Varying a nanobody against a bacterial immunity protein

The target was an immunity protein from Gammaproteobacteria: MIDFKAMIEKERVYDVVSFFAGCTKGIGYPQLDNFFVRYRFNVVSNGELSKVFDEMLRDGVVNFGNKMLVIKGPNWKEPKFVTEKKYGIS

The starting binder was a nanobody, numbered sequentially along its chain: QLQLQESGPGLVKPSETLSLTCTVSGGSVEDTDYYWGWIRQPPGKGLEWIGHINFLDITDYNPSLENRVTISVDTSKNQFSLKLSSVTAADTAVYYCARGDIDTTTPTEEAADYRGQGTLVTVSS

Folding the sequences together gives this model.
């Protein structure tokens, strides 16, 4: 079981977005937004999520794939908390 | 008015694959708030958690079954499914599809907030 609450509350927005883009399926932006609304609303309401996401798109860290899913970009890197297997990540 | 309805064959031959589908109505398998799963109850025994899947296709399986279990989602039909390979008589049970809150950190049969009516699957020659 992944502890999404702990992950999203404790990690940088950039690293959380990287995690979701790195999932096999990727993530729809509305789903990504809903996770932040659920656990960390302030980064949505203050515009930080959209600003960080736009920078990550510009920098090639994430990309849009089929059906506009957010996926790995060519400059994507695994977040440190994933490598460390934190929050119930295998 | 969420409803979860199990469907699939009630009789499966030993060594074959048990295959069940859960149809979700009044909700969406893509909802980020939930995971979708399977539990079973062998005759005269307690409930056993099989596994679950979330909207990211991230699965978590009971370690005793993980080598034989596949859970998947069909978003176009709003369904999720169970495949249990290499079945034996020990796999005879009532199988339930279930929904649980994404915040639940202990995947148990008691953690589900909705459960289907169940379907009996008998493994027999």
């Amino acid at each position: 079981m992944i502890d999404f609450k702990a992950m999203i509350e404790k990690e940088r927005v950039y690293d959380v977005v990287s995690f979701f883009a790195g999932c096999t399926k990727g993530i729809g932006y509305p789903q990504l937004d809903n996770f932040f609304v659920r656990y960390r609303f302030n980064v949505v309401s203050n515009g930080e999520l959209s600003k960080v996401f736009d920078e990550m798109l510009r920098d090639g860290v994430v990309n849009f794939g089929n059906k506009m899913l957010v996926i790995k970009g060519p400059n994507w890197k695994e977040p440190k908390f994933v490598t460390e297997k934190k929050y119930g990540i295998s | 008015q969420l409803q979860l309805q199990e469907s699939g064959p009630g009789l499966v031959k030993p060594s074959e694959t048990l295959s069940l589908t859960c149809t979700v109505s009044g909700g969406s398998v893509e909802d980020t708030d939930y995971y979708w799963g399977w539990i079973r109850q062998p005759p005269g025994k307690g409930l056993e958690w099989i596994g679950h899947i979330n909207f990211l296709d991230i699965t978590d399986y009971n370690p005793s079954l993980e080598n034989r279990v596949t859970i998947s989602v069909d978003t176009s039909k709003n369904q999720f499914s169970l495949k249990l390979s290499s079945v034996t008589a020990a796999d005879t049970a009532v199988y339930y599809c279930a929904r649980g809150d994404i915040d639940t950190t202990t995947p148990t049969e008691e953690a589900a907030d909705y459960r289907g009516q169940g379907t009996l699957v008998t493994v027999s020659s």

Every verdict on binding here was computed from structures that were themselves predicted, and nothing was measured.

The first step was Glu30Asp in the binder's CDR1 loop, where glutamate made a backbone hydrogen bond to target Gln31. The variant was predicted to bind about as tightly as the starting design, which was retained. Aspartate made the same bond, probably because a backbone contact depends little on side-chain length.

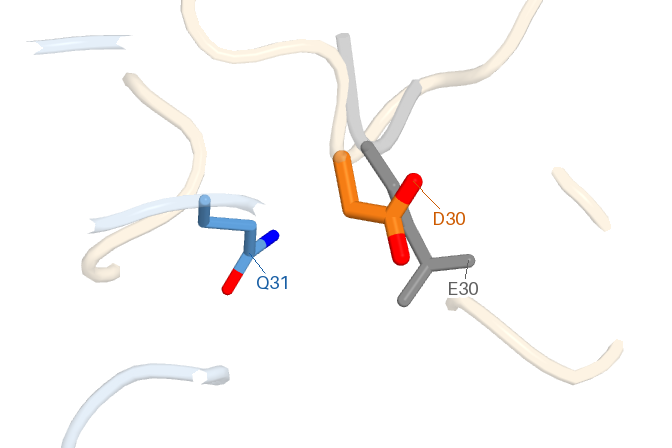
Glu30Asp beside target Gln31, with the old side chain in gray, the new one in orange and the target in blue. Throughout, dashed lines are the polar contacts of just the one model drawn; only those that persist from model to model count as bonds in the text.

Next came Asp57Ala in CDR2, whose aspartate lay against target Lys25 and formed a salt bridge with it. The result was a large loss of predicted affinity, and Asp57 stayed. The variant could not be placed on the target with confidence. Alanine is small and uncharged, so it presumably left the lysine without a partner.

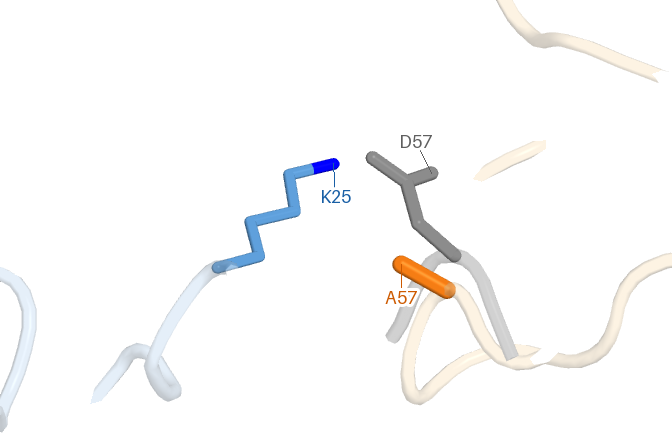
Asp57Ala near target Lys25, overlaid on the earlier design's pose.

Asp31Ser in CDR1 was then paired with Thr105Lys in CDR3. Binder Asp31 had no lasting contact with the target, while Thr105 only grazed target Met1. With both installed, the nanobody was expected to be a better binder, and it became the best design so far. Ser31 made no regular contact either, and Lys105 brushed target Met1 and Asp3. A more positive binder may have suited that acidic residue, but neither replacement could be credited alone.

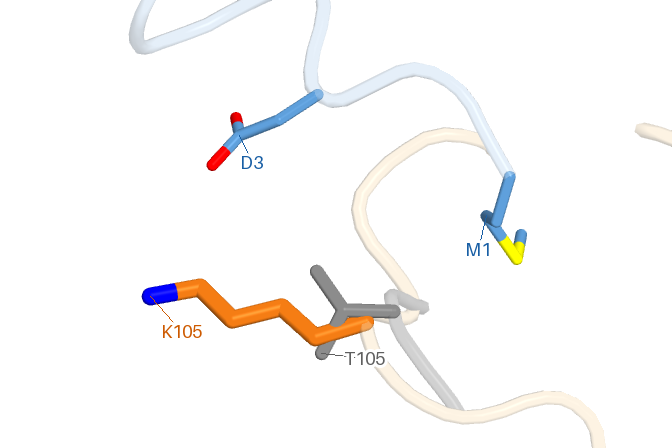
Thr105Lys with target Met1 and Asp3.

Phe55Lys changed a CDR2 ring that rested against target Ile27, Gln31 and Phe35. Binding was predicted to be far looser than in the best design so far, so Phe55 was kept. No reliable arrangement of the complex emerged. The likely problem was putting a charge on a largely hydrophobic patch, where it would shed water with little compensation.

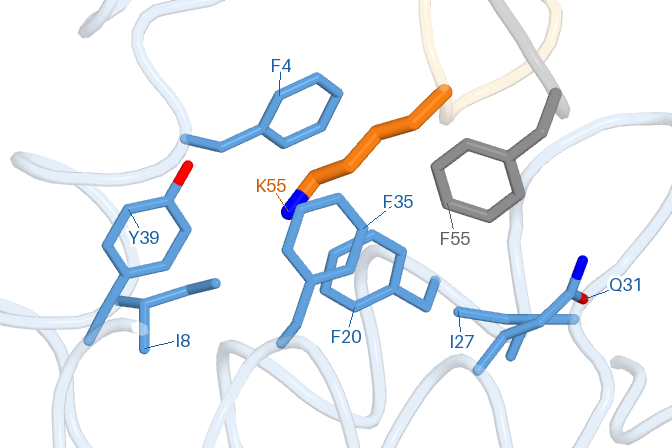
Phe55Lys overlaid on the earlier pose, among target residues including Ile27, Gln31 and Phe35.

Next door, Leu56Phe replaced a leucine that touched target Phe4 and Phe20. Predicted affinity fell sharply, and the replacement was dropped. The binder's position on the target became uncertain. Both side chains are hydrophobic, which suggested that fit mattered: the larger, rigid ring may have lacked room.

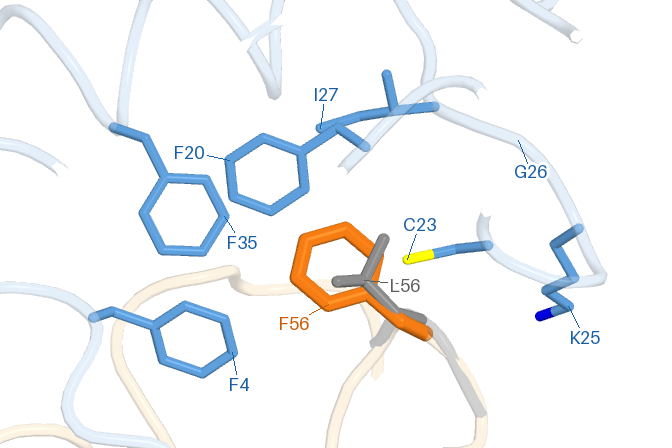
Leu56Phe among target residues including Phe4, Phe20, Ile27 and Phe35.

Another step combined Glu30Asn with Ile102Glu. Binder Glu30 had its backbone hydrogen bond to target Gln31, and Ile102 in CDR3 leaned on target Phe4. With this pair in place, the nanobody was expected to be a far poorer binder, and neither was kept. The modelling gave no trustworthy complex. A charge against an aromatic face was a plausible cause, although the two effects were not separated.

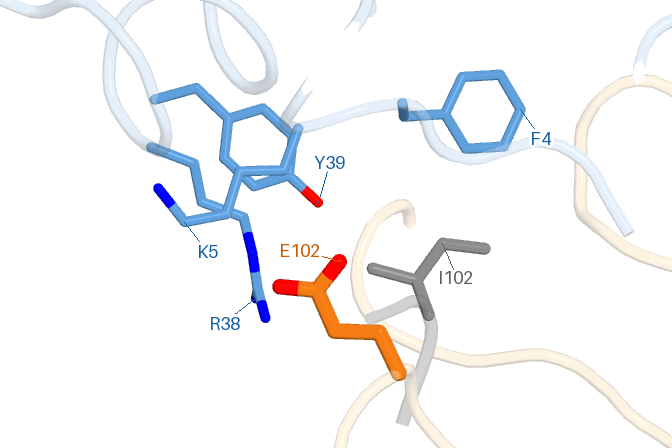
Ile102Glu overlaid on the earlier pose, with target Phe4, Lys5, Arg38 and Tyr39.

Glu30Ile returned to the glutamate whose backbone bonded to target Gln31. The variant was predicted to bind more tightly and became the best design so far. Isoleucine packed against Gln31 in place of the hydrogen bond. Elsewhere, binder Thr32 reached target Asn34, binder Leu56 traded target Phe4 for Phe35, and binder Ile58 picked up Phe4. Nonpolar packing along the glutamine may have let the loops settle more snugly.

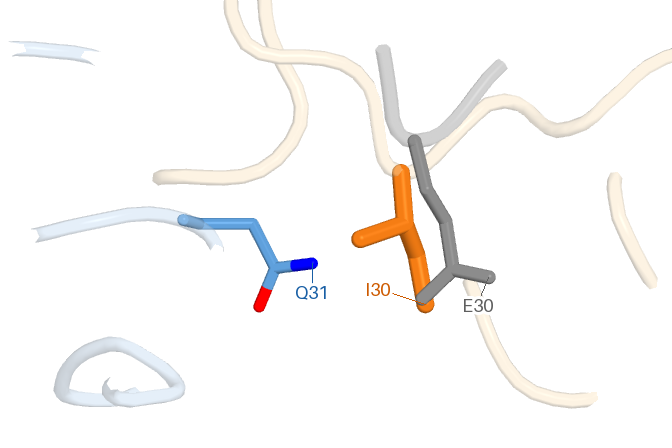
Glu30Ile beside target Gln31.

Ile102Gln altered the CDR3 isoleucine, which by now touched both Phe4 and Phe35 of the target. It brought a large drop in predicted affinity, so Ile102 remained. Glutamine still met Phe4 but no longer Phe35. This aromatic patch seemed to prefer a hydrophobic partner, a reading that also fit the earlier variant with glutamate here.

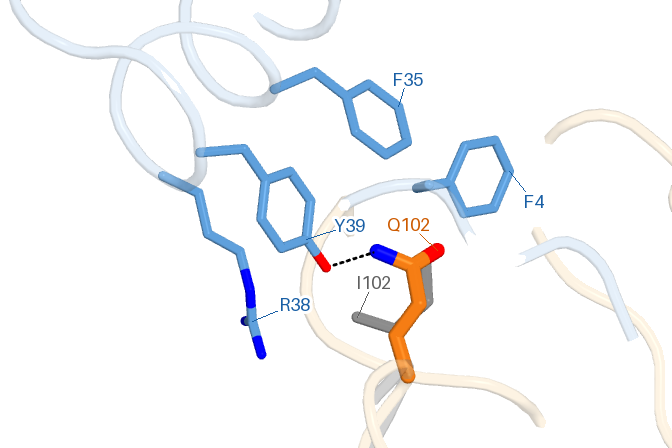
Ile102Gln with target Phe4, Phe35, Arg38 and Tyr39.

Asn54Leu replaced a CDR2 asparagine that only skimmed target Phe4. With leucine installed, the nanobody was predicted to be a much weaker binder, and Asn54 was retained. Leucine packed against target Phe4 and Phe35, and binder Ile102 reached target Arg38. However, binder Ile30, Thr32 and Leu56 lost their respective contacts with target Gln31, Asn34 and Phe20. Filling one space apparently disturbed the fit around it.

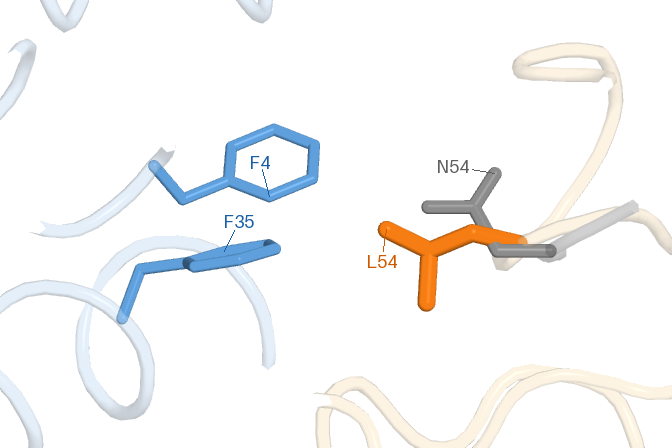
Asn54Leu with target Phe4 and Phe35.

In CDR3, Asp101Leu replaced an aspartate that formed a salt bridge with target Arg38. Modelled binding was far looser than in the best design so far, and the aspartate stayed. The variant found no dependable placement. Leucine cannot balance an arginine's charge, which probably explained the loss.

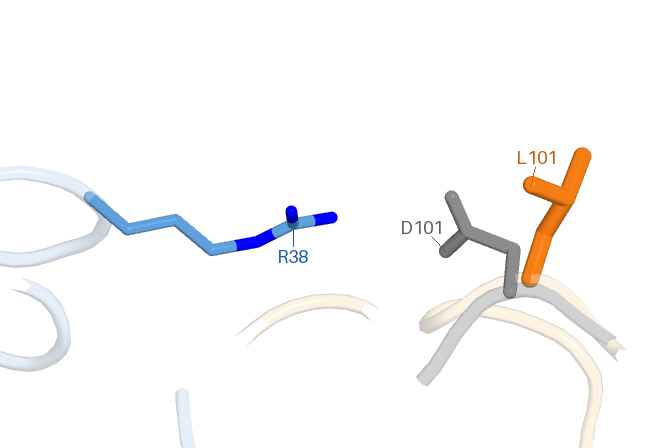
Asp101Leu near target Arg38, overlaid on the earlier pose.

Thr32Gln lengthened a CDR1 side chain nestled against Gln31, Asn34 and Phe35 on a target helix. The predicted loss of affinity was large, so Thr32 was kept. The complex was too uncertain for new contacts to be read, but glutamine may have been too long for a space that held a compact threonine.

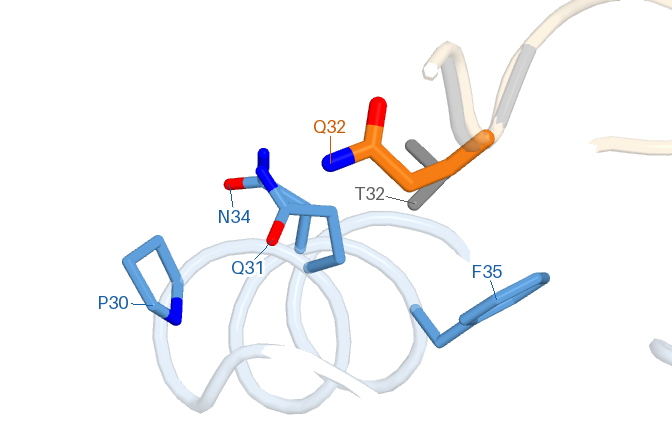
Thr32Gln overlaid on the earlier pose, with target Pro30, Gln31, Asn34 and Phe35.

Ile30Asp exchanged the isoleucine lying against target Gln31 for a short acid. With it installed, the nanobody was expected to be an inferior binder, and Ile30 remained. The backbone hydrogen bond to Gln31 returned, while binder Thr32 lost target Asn34, and binder Leu56 left target Ile27 and Phe35 for Phe4. This partial reversal supported the idea that nonpolar packing at binder position 30 helped seat the loops.

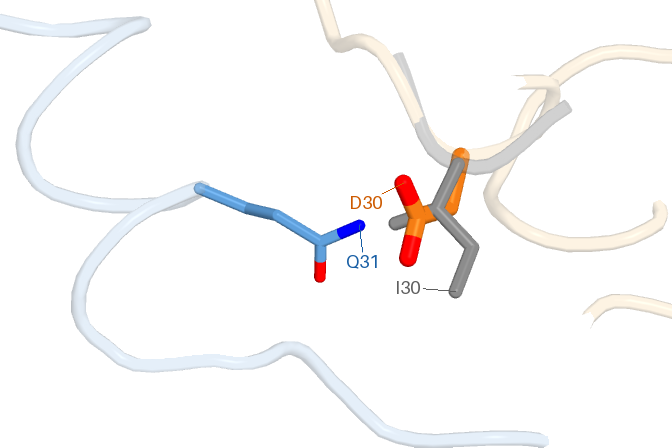
Ile30Asp beside target Gln31.

Asp33Tyr in CDR1 came together with Pro107Phe in CDR3. The aspartate formed a salt bridge with target Arg38, and the proline lightly touched target Met1. The pair was predicted to bind more loosely than the best design so far and was set aside. Tyr33 packed against Arg38 without the charge pairing, and Phe107 found no consistent contact. Binder Thr32 gained hydrogen bonds to target Asn34 and Arg38, the latter through backbone, while binder Leu56 lost target Phe35. The missing salt bridge may have outweighed the gains, though either replacement could have been responsible.

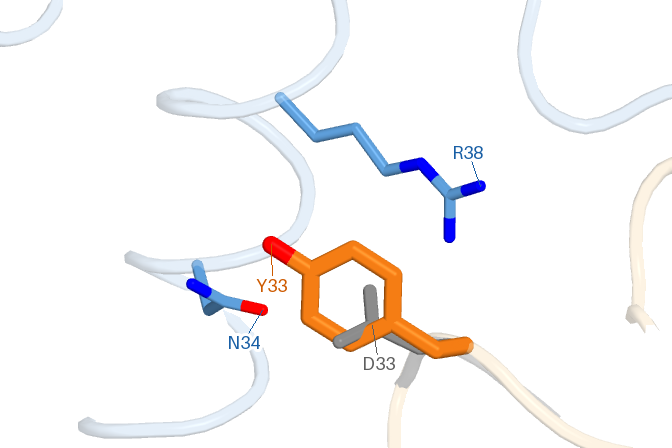
Asp33Tyr with target Asn34 and Arg38.

Lys105Ser shortened the CDR3 lysine, which by this stage formed a salt bridge with target Asp3. Predicted affinity dropped steeply, and Lys105 stayed. No convincing bound position was found. Serine has neither lysine's reach nor its charge, so the result suggested that this pairing had become important.

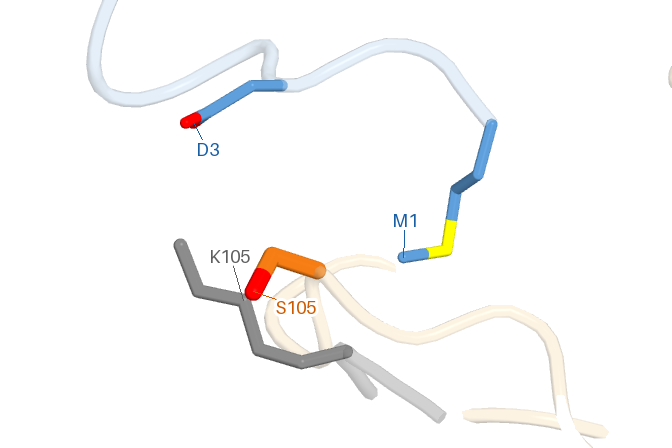
Lys105Ser with target Met1 and Asp3.

Gly100Ala added a methyl group at a CDR3 position with no persistent target contact. With alanine installed, the nanobody was expected to be a superior binder, and it became the best design so far. Alanine did not engage the target either, but nearby binder Ile102 gained packing against target Arg38. Alanine restricts the backbone more than glycine does, so it may have steadied the loop in a useful shape.

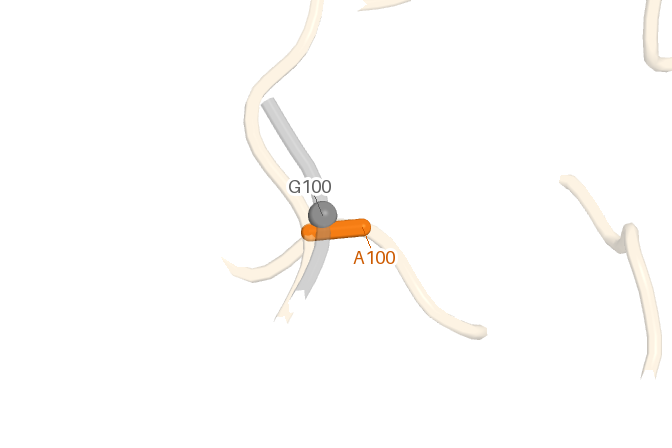
Gly100Ala, with no target residue near enough to be drawn.

Thr32Val was tried together with Asp103Thr. Binder Thr32 rested on target Gln31, Asn34 and Phe35, while Asp103 in CDR3 formed a salt bridge with target Arg38 and both packed against and hydrogen-bonded to target Tyr39. Binding was predicted to be far looser, and neither replacement was kept. Valine preserved the packing at position 32, but Thr103 scarcely reached Arg38 or Tyr39. Binder Ile102 also lost Arg38, although binder Tyr35 met target Met1 and binder Val73 gained a backbone hydrogen bond to target Lys25. The contacts pointed toward Asp103Thr as the costlier change, without isolating it.

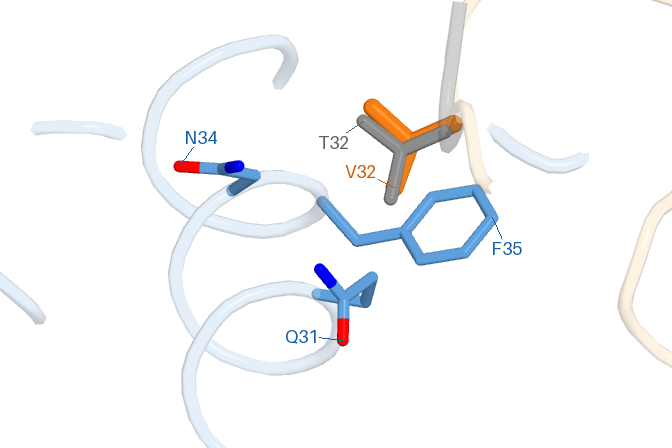
Thr32Val with target Gln31, Asn34 and Phe35.

The best design overall carried Glu30Ile, Asp31Ser, Gly100Ala and Thr105Lys, had a confidently modelled interface, and was predicted to bind far better than the start: QLQLQESGPGLVKPSETLSLTCTVSGGSVISTDYYWGWIRQPPGKGLEWIGHINFLDITDYNPSLENRVTISVDTSKNQFSLKLSSVTAADTAVYYCARADIDTKTPTEEAADYRGQGTLVTVSS

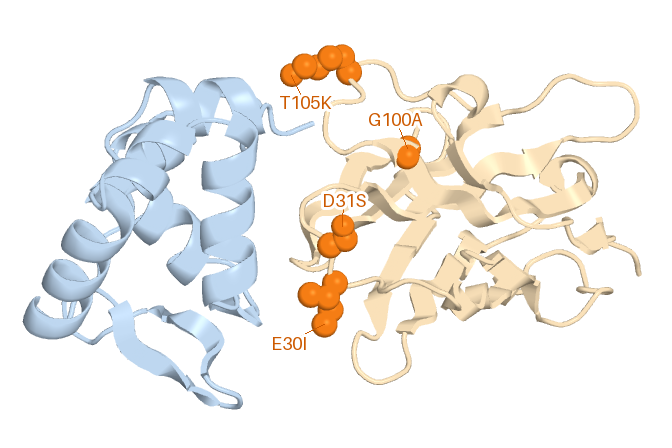
The whole final complex, with the target in pale blue, the binder in pale orange and the side chains that differ from the start as orange spheres.

Against this target, the predictions favored a well-fitted hydrophobic center, with binder Phe55, Leu56 and Ile102 covering target Phe4, Phe20, Ile27 and Phe35. Beside it, they favored a nonpolar Ile30 and a compact Thr32 on the binder, facing the target helix around Gln31. Binder His52, Ile58 and Asp60 contacted the target's N-terminal stretch but were never varied.

Around that center, the predictions favored complementary charges: binder Asp57 for target Lys25, binder Lys105 for target Asp3, and binder Asp101 for target Arg38. Binder Asp33 and Asp103 shared that arginine, though each was changed only as part of a pair. Alanine was preferred to glycine at binder position 100, even without direct contact. The changes to avoid in the binder were removing those charges, placing polar or charged side chains at 55 or 102, and adding bulk at 32, 54 or 56, even when it created new local contacts.